Student: The target is the SEC-C motif domain protein from Sulfurimonas.

Target sequence: MCICGNDLDFNECCGPVIEQKKAAQTPDELMRSRYSAYVLANGEYLVYSSAAQNRYMNDITLIEEFSNSVKWLGLNVLHVKIDSVEFKAYYRDNEGIKVLHEKSNFIKENGLWKYADGELYNSKIERNESCPCGSGKKYKKCCGK

Starting minibinder: NMIYKLAKRVIAGKGDDLTEEELLEAKKFVKDMLKEGINVWVMQYALEKIEILLRKIEERRNQ

Structure prediction before any mutation:
Amino acid sequence: MCICGNDLDFNECCGPVIEQKKAAQTPDELMRSRYSAYVLANGEYLVYSSAAQNRYMNDITLIEEFSNSVKWLGLNVLHVKIDSVEFKAYYRDNEGIKVLHEKSNFIKENGLWKYADGELYNSKIERNESCPCGSGKKYKKCCGK
Amino acid sequence: NMIYKLAKRVIAGKGDDLTEEELLEAKKFVKDMLKEGINVWVMQYALEKIEILLRKIEERRNQ
Repeated sequence: MCICGNDLDFNECCGPVIEQKKAAQTPDELMRSRYSAYVLANGEYLVYSSAAQNRYMNDITLIEEFSNSVKWLGLNVLHVKIDSVEFKAYYRDNEGIKVLHEKSNFIKENGLWKYADGELYNSKIERNESCPCGSGKKYKKCCGK
Repeated sequence: NMIYKLAKRVIAGKGDDLTEEELLEAKKFVKDMLKEGINVWVMQYALEKIEILLRKIEERRNQ
């Protein structure tokens, strides 16, 4: 199973994209590769996969410090459109489980999909949803106690 | 830039000695980045840590 949650091996899913052995063919593939890169704390790929006009604001060390400060729990893709993806990424820190609920926009630069920008929604983990930790329990009876 | 360095310290967990003024400056920077959609995961994480630190200062003031 890939880091991104696809029922494929990592080396058949996000790995080749992160290693730049193949290009992401869709915004969904790029977004999944970027999530996997966060889990791996691969700041160089996260800068590379961002639109060029935004790269000066990205700090590889800062991205990696953030990525290493949390425990990544998973990714849930909600909506896929031709140039955008809406999803939830879950992580744990010392304050508990957090959700990053984002609608991400993507553009092509020289034929390659790049992350352009994103809008974060103010979302909460619902008490009755499956716990993001993967226990198989509802959130309210697991990490939400 | 100095404000960027403040946000970096907060993300690294090294912001406990920052003043209220420094934290408010970092908060403004982080909110501007979030509004522009730049590095939003890192900036959202920084915002949450800044708000925790600001609450600690307010709680100490109220004792």

Tutor: All structures and binding effects here are predicted by models, not measured in experiments.

Student: The first candidate makes the changes K8->S and A12->K in the binder's helix 1. K8 forms a salt bridge with target D59 and rests on L62, while A12 lies against target E65. What happens?

Tutor: It ranks better and becomes the current lead. S8 hydrogen-bonds to target E65, and K12 forms a salt bridge with the same glutamate. Binder I11 gains a backbone hydrogen bond to target S69, though binder Y4 loses its hydrogen bond to D59. Giving E65 two polar partners may outweigh the losses at D59, but neither change can be credited alone.

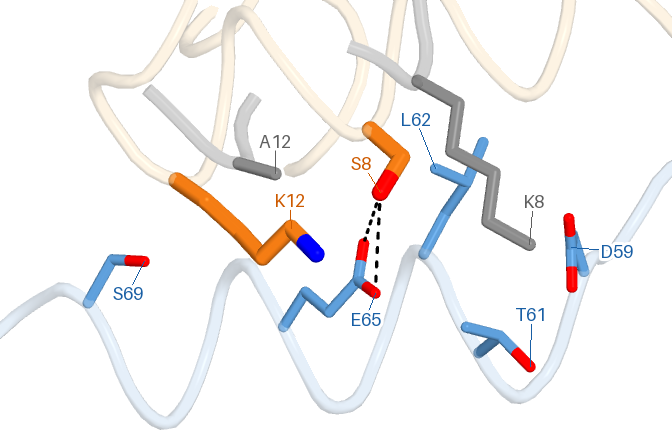
K8->S and A12->K, with old side chains gray, new ones orange, and target D59, L62, E65 and S69 blue. Each close-up shows one of several predicted models, with close polar atoms joined by dashes; only those that persist from model to model count as bonds in the text.

Student: Binder V42, in helix 3, sits against target L62, I63 and F66. How does V42->S fare?

Tutor: It ranks about the same, so the current lead stays. Serine keeps only L62 of those partners, and hydrogen-bonds to its backbone. That bond and new ones from binder Y4 and N39 may offset the lost hydrophobic packing.

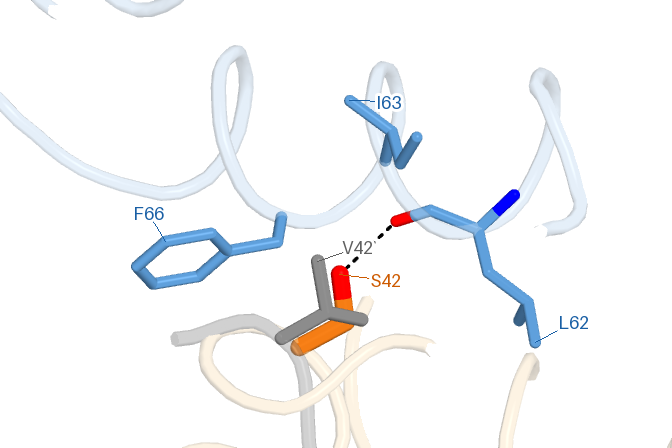
V42->S beside target L62, I63 and F66.

Student: What about K12->A with N39->T? Binder K12 pairs with target E65, and N39, in the loop before helix 3, touches target N58 and I63.

Tutor: Predicted affinity decreases sharply, and both changes are dropped. A12 only grazes target E65, while T39 leaves I63 and just brushes M57 and N58. Weakening two contact points together may be the cause, or threonine's branched side chain may fit this loop poorly.

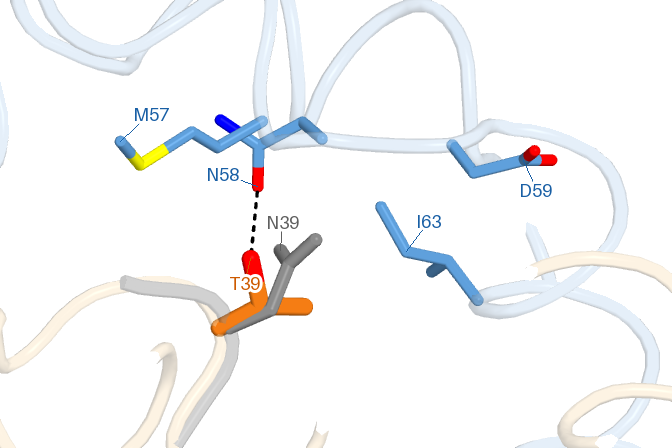
N39->T near target M57, N58, D59 and I63.

Student: Suppose the only change is K12->Y, again replacing the lysine paired with target E65.

Tutor: That ranks worse, so K12 stays. The tyrosine lies against target L62 and E65 but cannot form a salt bridge. Binder I11 also loses its bond to target S69, and binder N39 its contact with I63, suggesting that the bulky ring shifts how the binder sits.

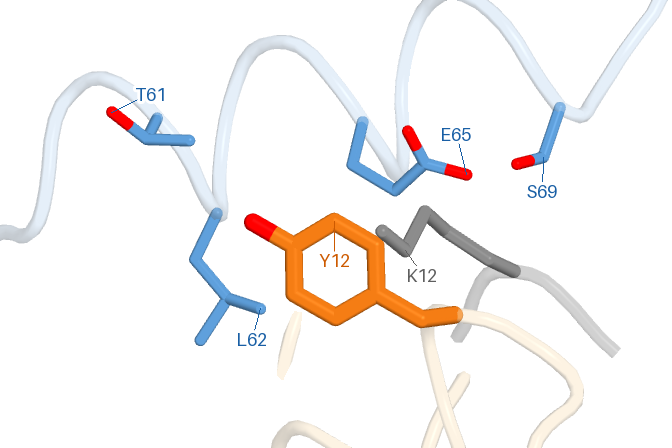
K12->Y with target T61, L62, E65 and S69.

Student: The next candidate combines M33->R in helix 2 with Y45->F in helix 3. M33 hardly reaches target M57, whereas Y45 contacts target F66, S69, V70, Y91 and D93.

Tutor: Predicted affinity increases, making this the current lead. R33 lies against target Y56 and forms a salt bridge with D59, and F45 keeps most of the tyrosine's contacts. Binder Y4 regains its hydrogen bond to D59, although binder K12 loses its salt bridge. Arginine plausibly helps by offering both a flat surface to a ring and a positive charge to an acid, but this pair alone cannot show that.

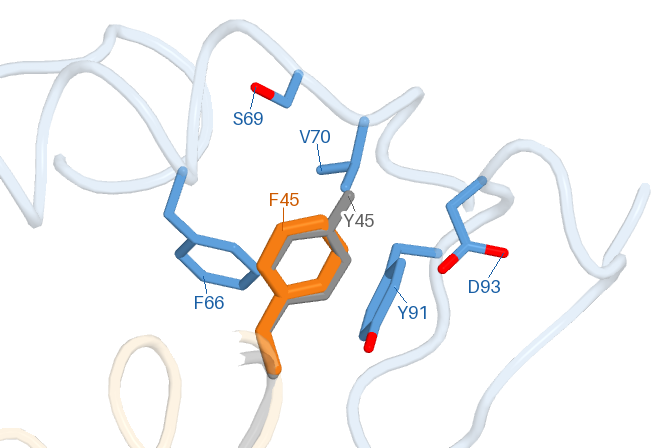
Y45->F among target F66, S69, V70, Y91 and D93.

Student: Binder E25, in helix 2, has no lasting contact with the target. What does E25->L do?

Tutor: The ranking is essentially unchanged, and E25 is kept. Leucine finds no partner on the target either, which probably explains why removing the charge matters so little.

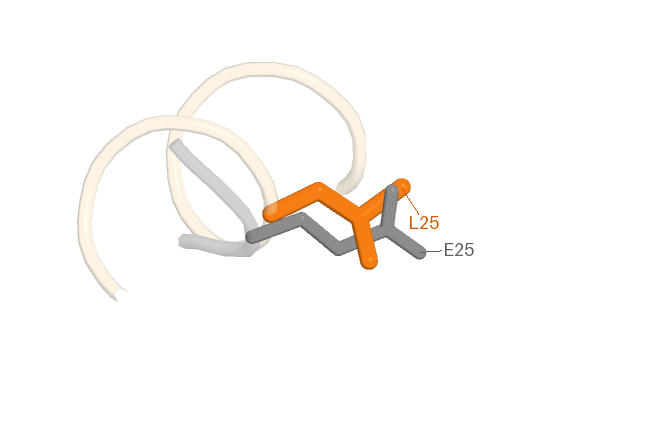
E25->L, with no target residue close enough to draw.

Student: And R33->Y with I38->L? R33 engages target Y56 and D59, and I38, in the binder's loop, touches target N54 and Y56.

Tutor: This candidate ranks worse and is set aside. Y33 makes only glancing contact with Y56 and D59, and L38 keeps just N54. Binder Y4 and N39 also lose contacts with D59. The missing salt bridge is a likely cost, though the reshaped loop side chain may contribute.

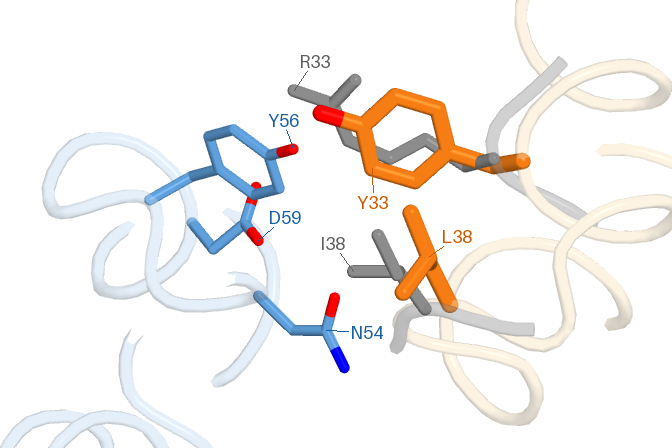
R33->Y and I38->L near target N54, Y56 and D59.

Student: How about A26->V, at a helix 2 position that makes no stable target contact?

Tutor: Predicted affinity holds about level, so the current lead stands. Valine also stays clear of the target. A backbone hydrogen bond appears between binder G37 and target G118, without evident benefit.

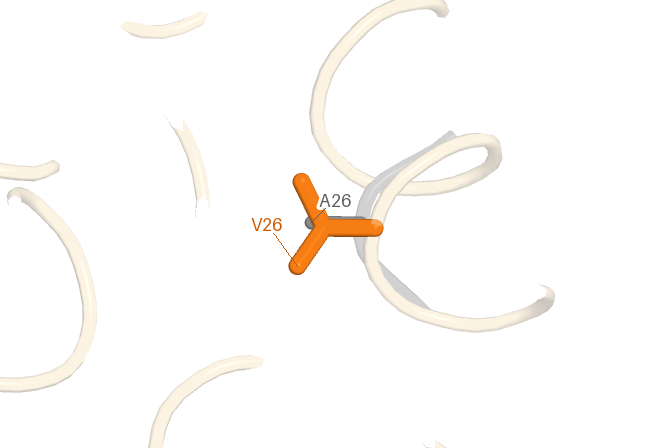
A26->V, with no target residue within drawing range.

Student: Binder V30, on the same helix, also lacks a regular partner on the target. What comes of V30->A?

Tutor: It ranks better, and A30 joins the current lead. Alanine makes no steady contact either. Elsewhere, binder K12 recovers its salt bridge with target E65, binder N39 trades a hydrogen bond to target D59 for packing, and binder F29 leaves target L62. A smaller side chain might let the helices settle differently, but the contacts do not clearly explain the gain.

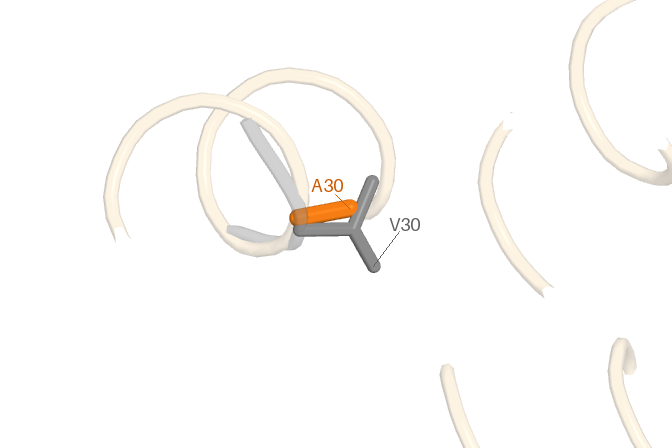
V30->A, with no target residue near enough to show.

Student: Consider R33->K with I52->V. R33 rests on target Y56 and pairs with D59, while I52, in helix 3, leans on target E95.

Tutor: Predicted affinity decreases, so neither is kept. K33 preserves the salt bridge but loses Y56, and the shorter V52 scarcely reaches E95. Charge alone may not replace arginine, whose flat guanidinium group suits an aromatic neighbor, although the two changes are not separated here.

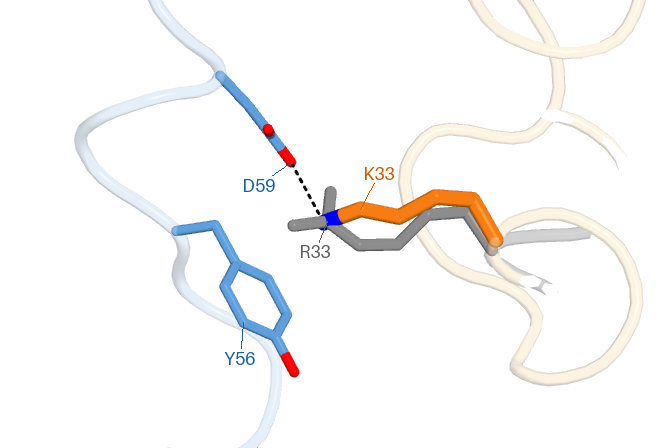
R33->K beside target Y56 and D59.

Student: What about N1->S and Y4->K? N1, at the binder's tip, just brushes target N58. Y4, in helix 1, contacts target N58, D59 and L62 and hydrogen-bonds to D59.

Tutor: The pair ranks worse and is dropped. S1 has no stable contact, while K4 forms a salt bridge with D59 and still touches L62. However, binder A7 and I11 lose target L62, and binder R33 loses target Y56. The new charge pair apparently does not repay the lost packing.

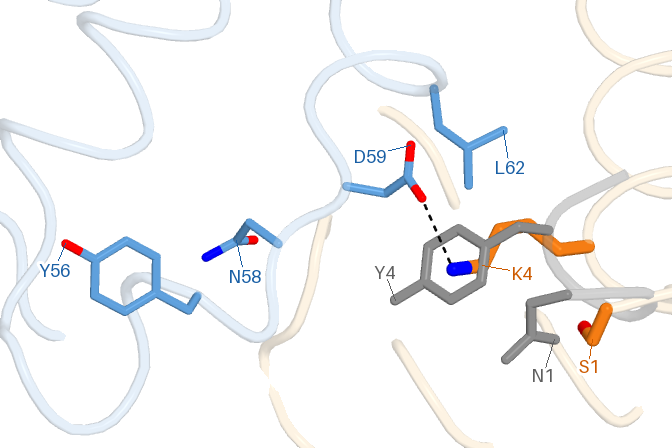
N1->S and Y4->K near target Y56, N58, D59 and L62.

Student: Another candidate pairs Y4->I with K49->V. Y4 has those same contacts, and K49, in helix 3, forms a salt bridge with target D93 and a hydrogen bond with N94, close to the target's like-charged K98.

Tutor: It ranks far worse, leaving the current lead in place. I4 retains only L62, and V49 has no steady hold on the target. Neither hydrophobic side chain can replace the polar bonds, so the binder probably loses anchors on two separate parts of the site.

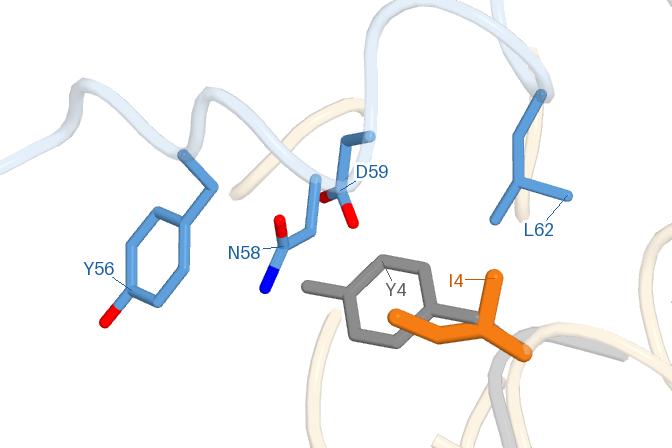
Y4->I with target Y56, N58, D59 and L62.

Student: What happens with W41->I and V42->I in helix 3? W41 nestles among target Y38, F66, W72, F87, A89 and L100 and hydrogen-bonds to E102. V42 meets target L62, I63 and F66.

Tutor: There is a large decrease in predicted affinity, and both changes are discarded. I41 loses W72, F87, A89 and the bond to E102, while I42 loses L62. Isoleucine probably cannot fill this largely aromatic pocket, though extra bulk at binder position 42 may also hurt.

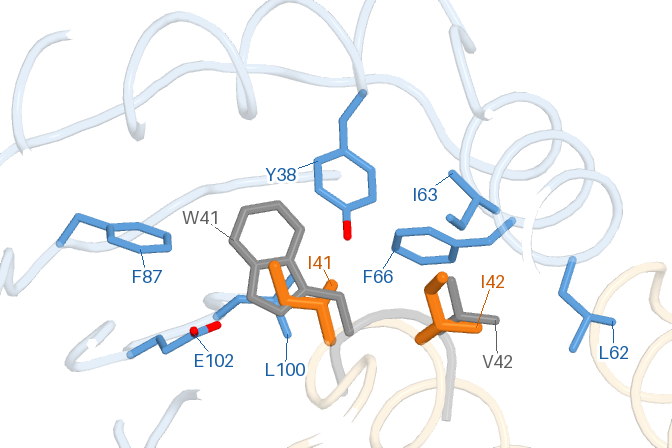
W41->I and V42->I among target Y38, L62, I63, F66, F87, L100 and E102.

Student: Binder F45 now touches target F66, S69, V70, Y91 and D93. What if F45->Y restores the tyrosine?

Tutor: The two rank about equally, and F45 stays. Tyrosine touches the same residues, so the ring seems to matter more than the hydroxyl. This also points to M33->R as the likelier source of the gain when it came with Y45->F.

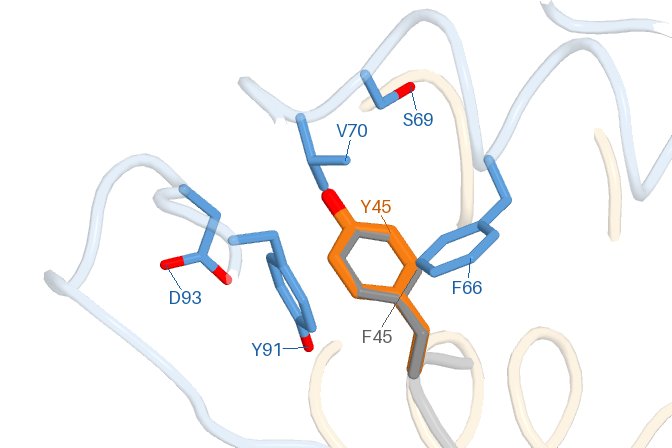
F45->Y among target F66, S69, V70, Y91 and D93.

Student: And I52->A, trimming the binder side chain that lies against target E95?

Tutor: Predicted affinity hardly moves, and the current lead keeps I52. Alanine only skims E95, so that contact looks dispensable. By inference, R33->K was probably the costly partner of I52->V.

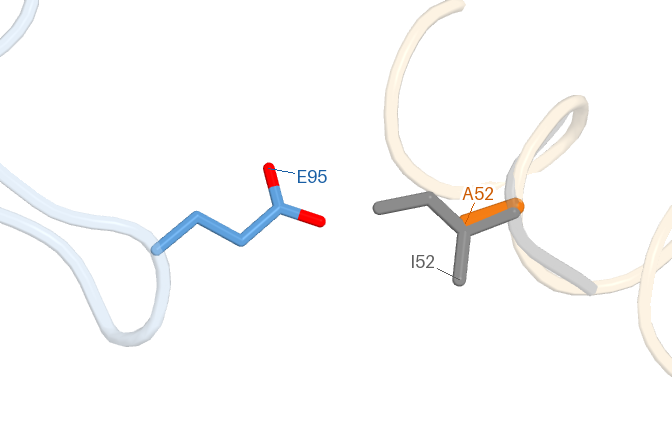
I52->A beside target E95.

Student: How do K49->Q and I50->T fare? K49 bonds with target D93 and N94, while its helix 3 neighbor I50 has no consistent target contact.

Tutor: Together they rank worse and are not carried forward. Q49 keeps the hydrogen bond to N94 but loses the salt bridge, and T50 stays off the target. Binder E48 also sits near the like-charged target D93. A positive charge seems useful beside that aspartate, though threonine could also weaken the binder's helix.

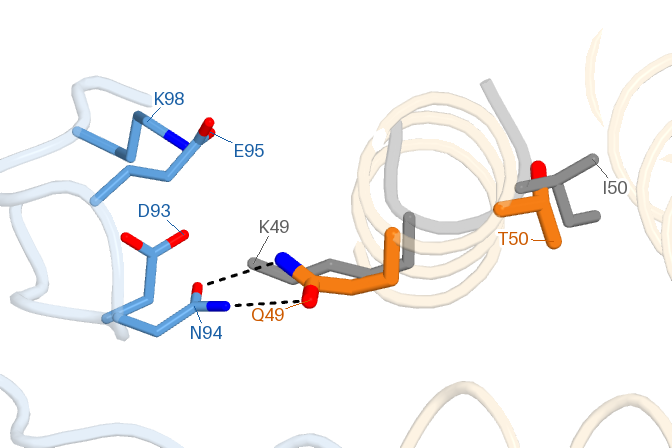
K49->Q and I50->T near target D93, N94, E95 and K98.

Student: What about K12->A with N39->E? Binder K12 pairs with target E65, and the loop's N39 now rests against target D59 and I63.

Tutor: This ranks about level with the current lead, which stays. A12 makes only faint contact with target E65 and S69. E39 keeps both of asparagine's contacts, despite placing a negative charge near D59. The K12 salt bridge therefore looks nonessential, and the earlier sharp drop may owe more to N39->T, although that candidate came from a different lead.

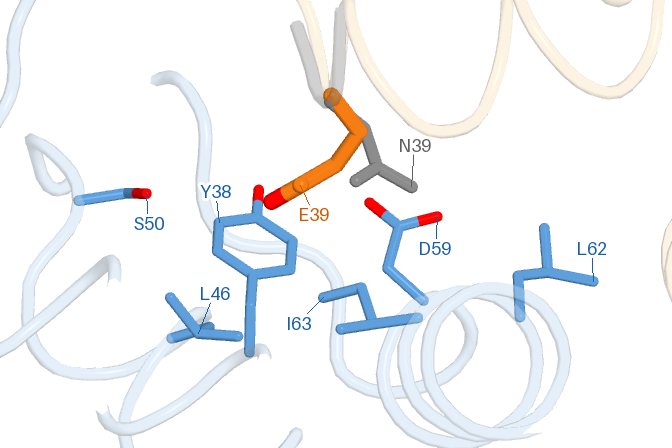
N39->E with target Y38, D59, L62 and I63.

Student: Binder W41 fills the target's aromatic pocket and hydrogen-bonds to E102. What does W41->F do?

Tutor: Predicted affinity is about unchanged, so W41 remains. Phenylalanine loses the hydrogen bond but still contacts target Y38, F66, W72, F87, A89 and L100. Set beside the isoleucine candidate, this suggests that filling the pocket with a ring matters more than bonding to E102, though new hydrogen bonds from binder G37 and N39 may compensate.

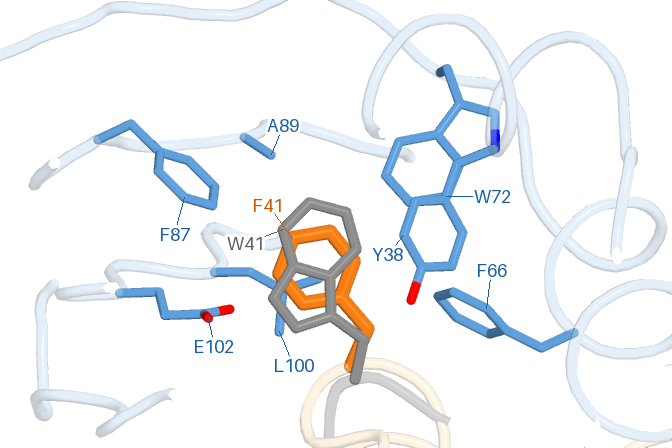
W41->F among target Y38, F66, W72, F87, A89, L100 and E102.

Student: Which design is best overall?

Tutor: The one carrying K8->S, A12->K, V30->A, M33->R and Y45->F. It ranks far better than the start, and its interface is predicted with confidence.

Final sequence: NMIYKLASRVIKGKGDDLTEEELLEAKKFAKDRLKEGINVWVMQFALEKIEILLRKIEERRNQ

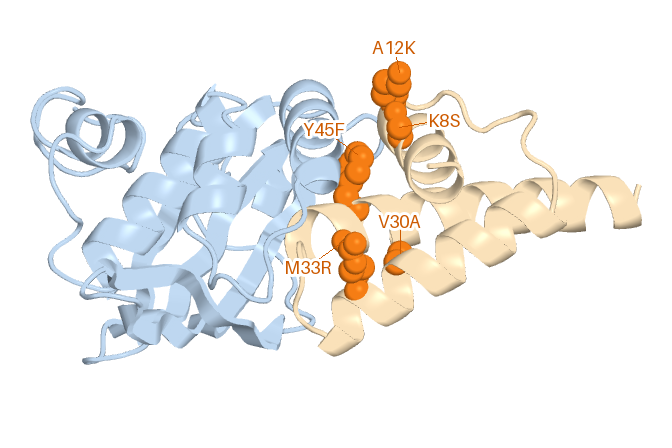
The final complex, with the target pale blue, the binder pale orange, and side chains that differ from the start as orange spheres.

Student: So what does this target want from a binder?

Tutor: The predictions favor two aromatic side chains on helix 3: tryptophan or phenylalanine at binder position 41, in the pocket around target F66, W72 and F87, and phenylalanine or tyrosine at 45, against target V70 and Y91. Binder I11 and V42 cover target L62 and F66, although 42 tolerates serine.

Around that core, they favor partners for the target's acids: binder Y4 and R33 for D59, binder S8 and K12 for E65, and binder K49 for D93. Y4 and R33 appear useful for their packing as well as their polar bonds, while K12 seems more negotiable. Alanine is preferred to valine at binder position 30, for unclear reasons, and the single changes at 25, 26 and 52 make little difference.

The predictions disfavor tyrosine at binder position 12. With the caution that the evidence comes from paired changes, they also argue against isoleucine at 41, threonine at 39, and replacing Y4, R33 or K49, even where a lysine at 4 or 33 supplies a salt bridge.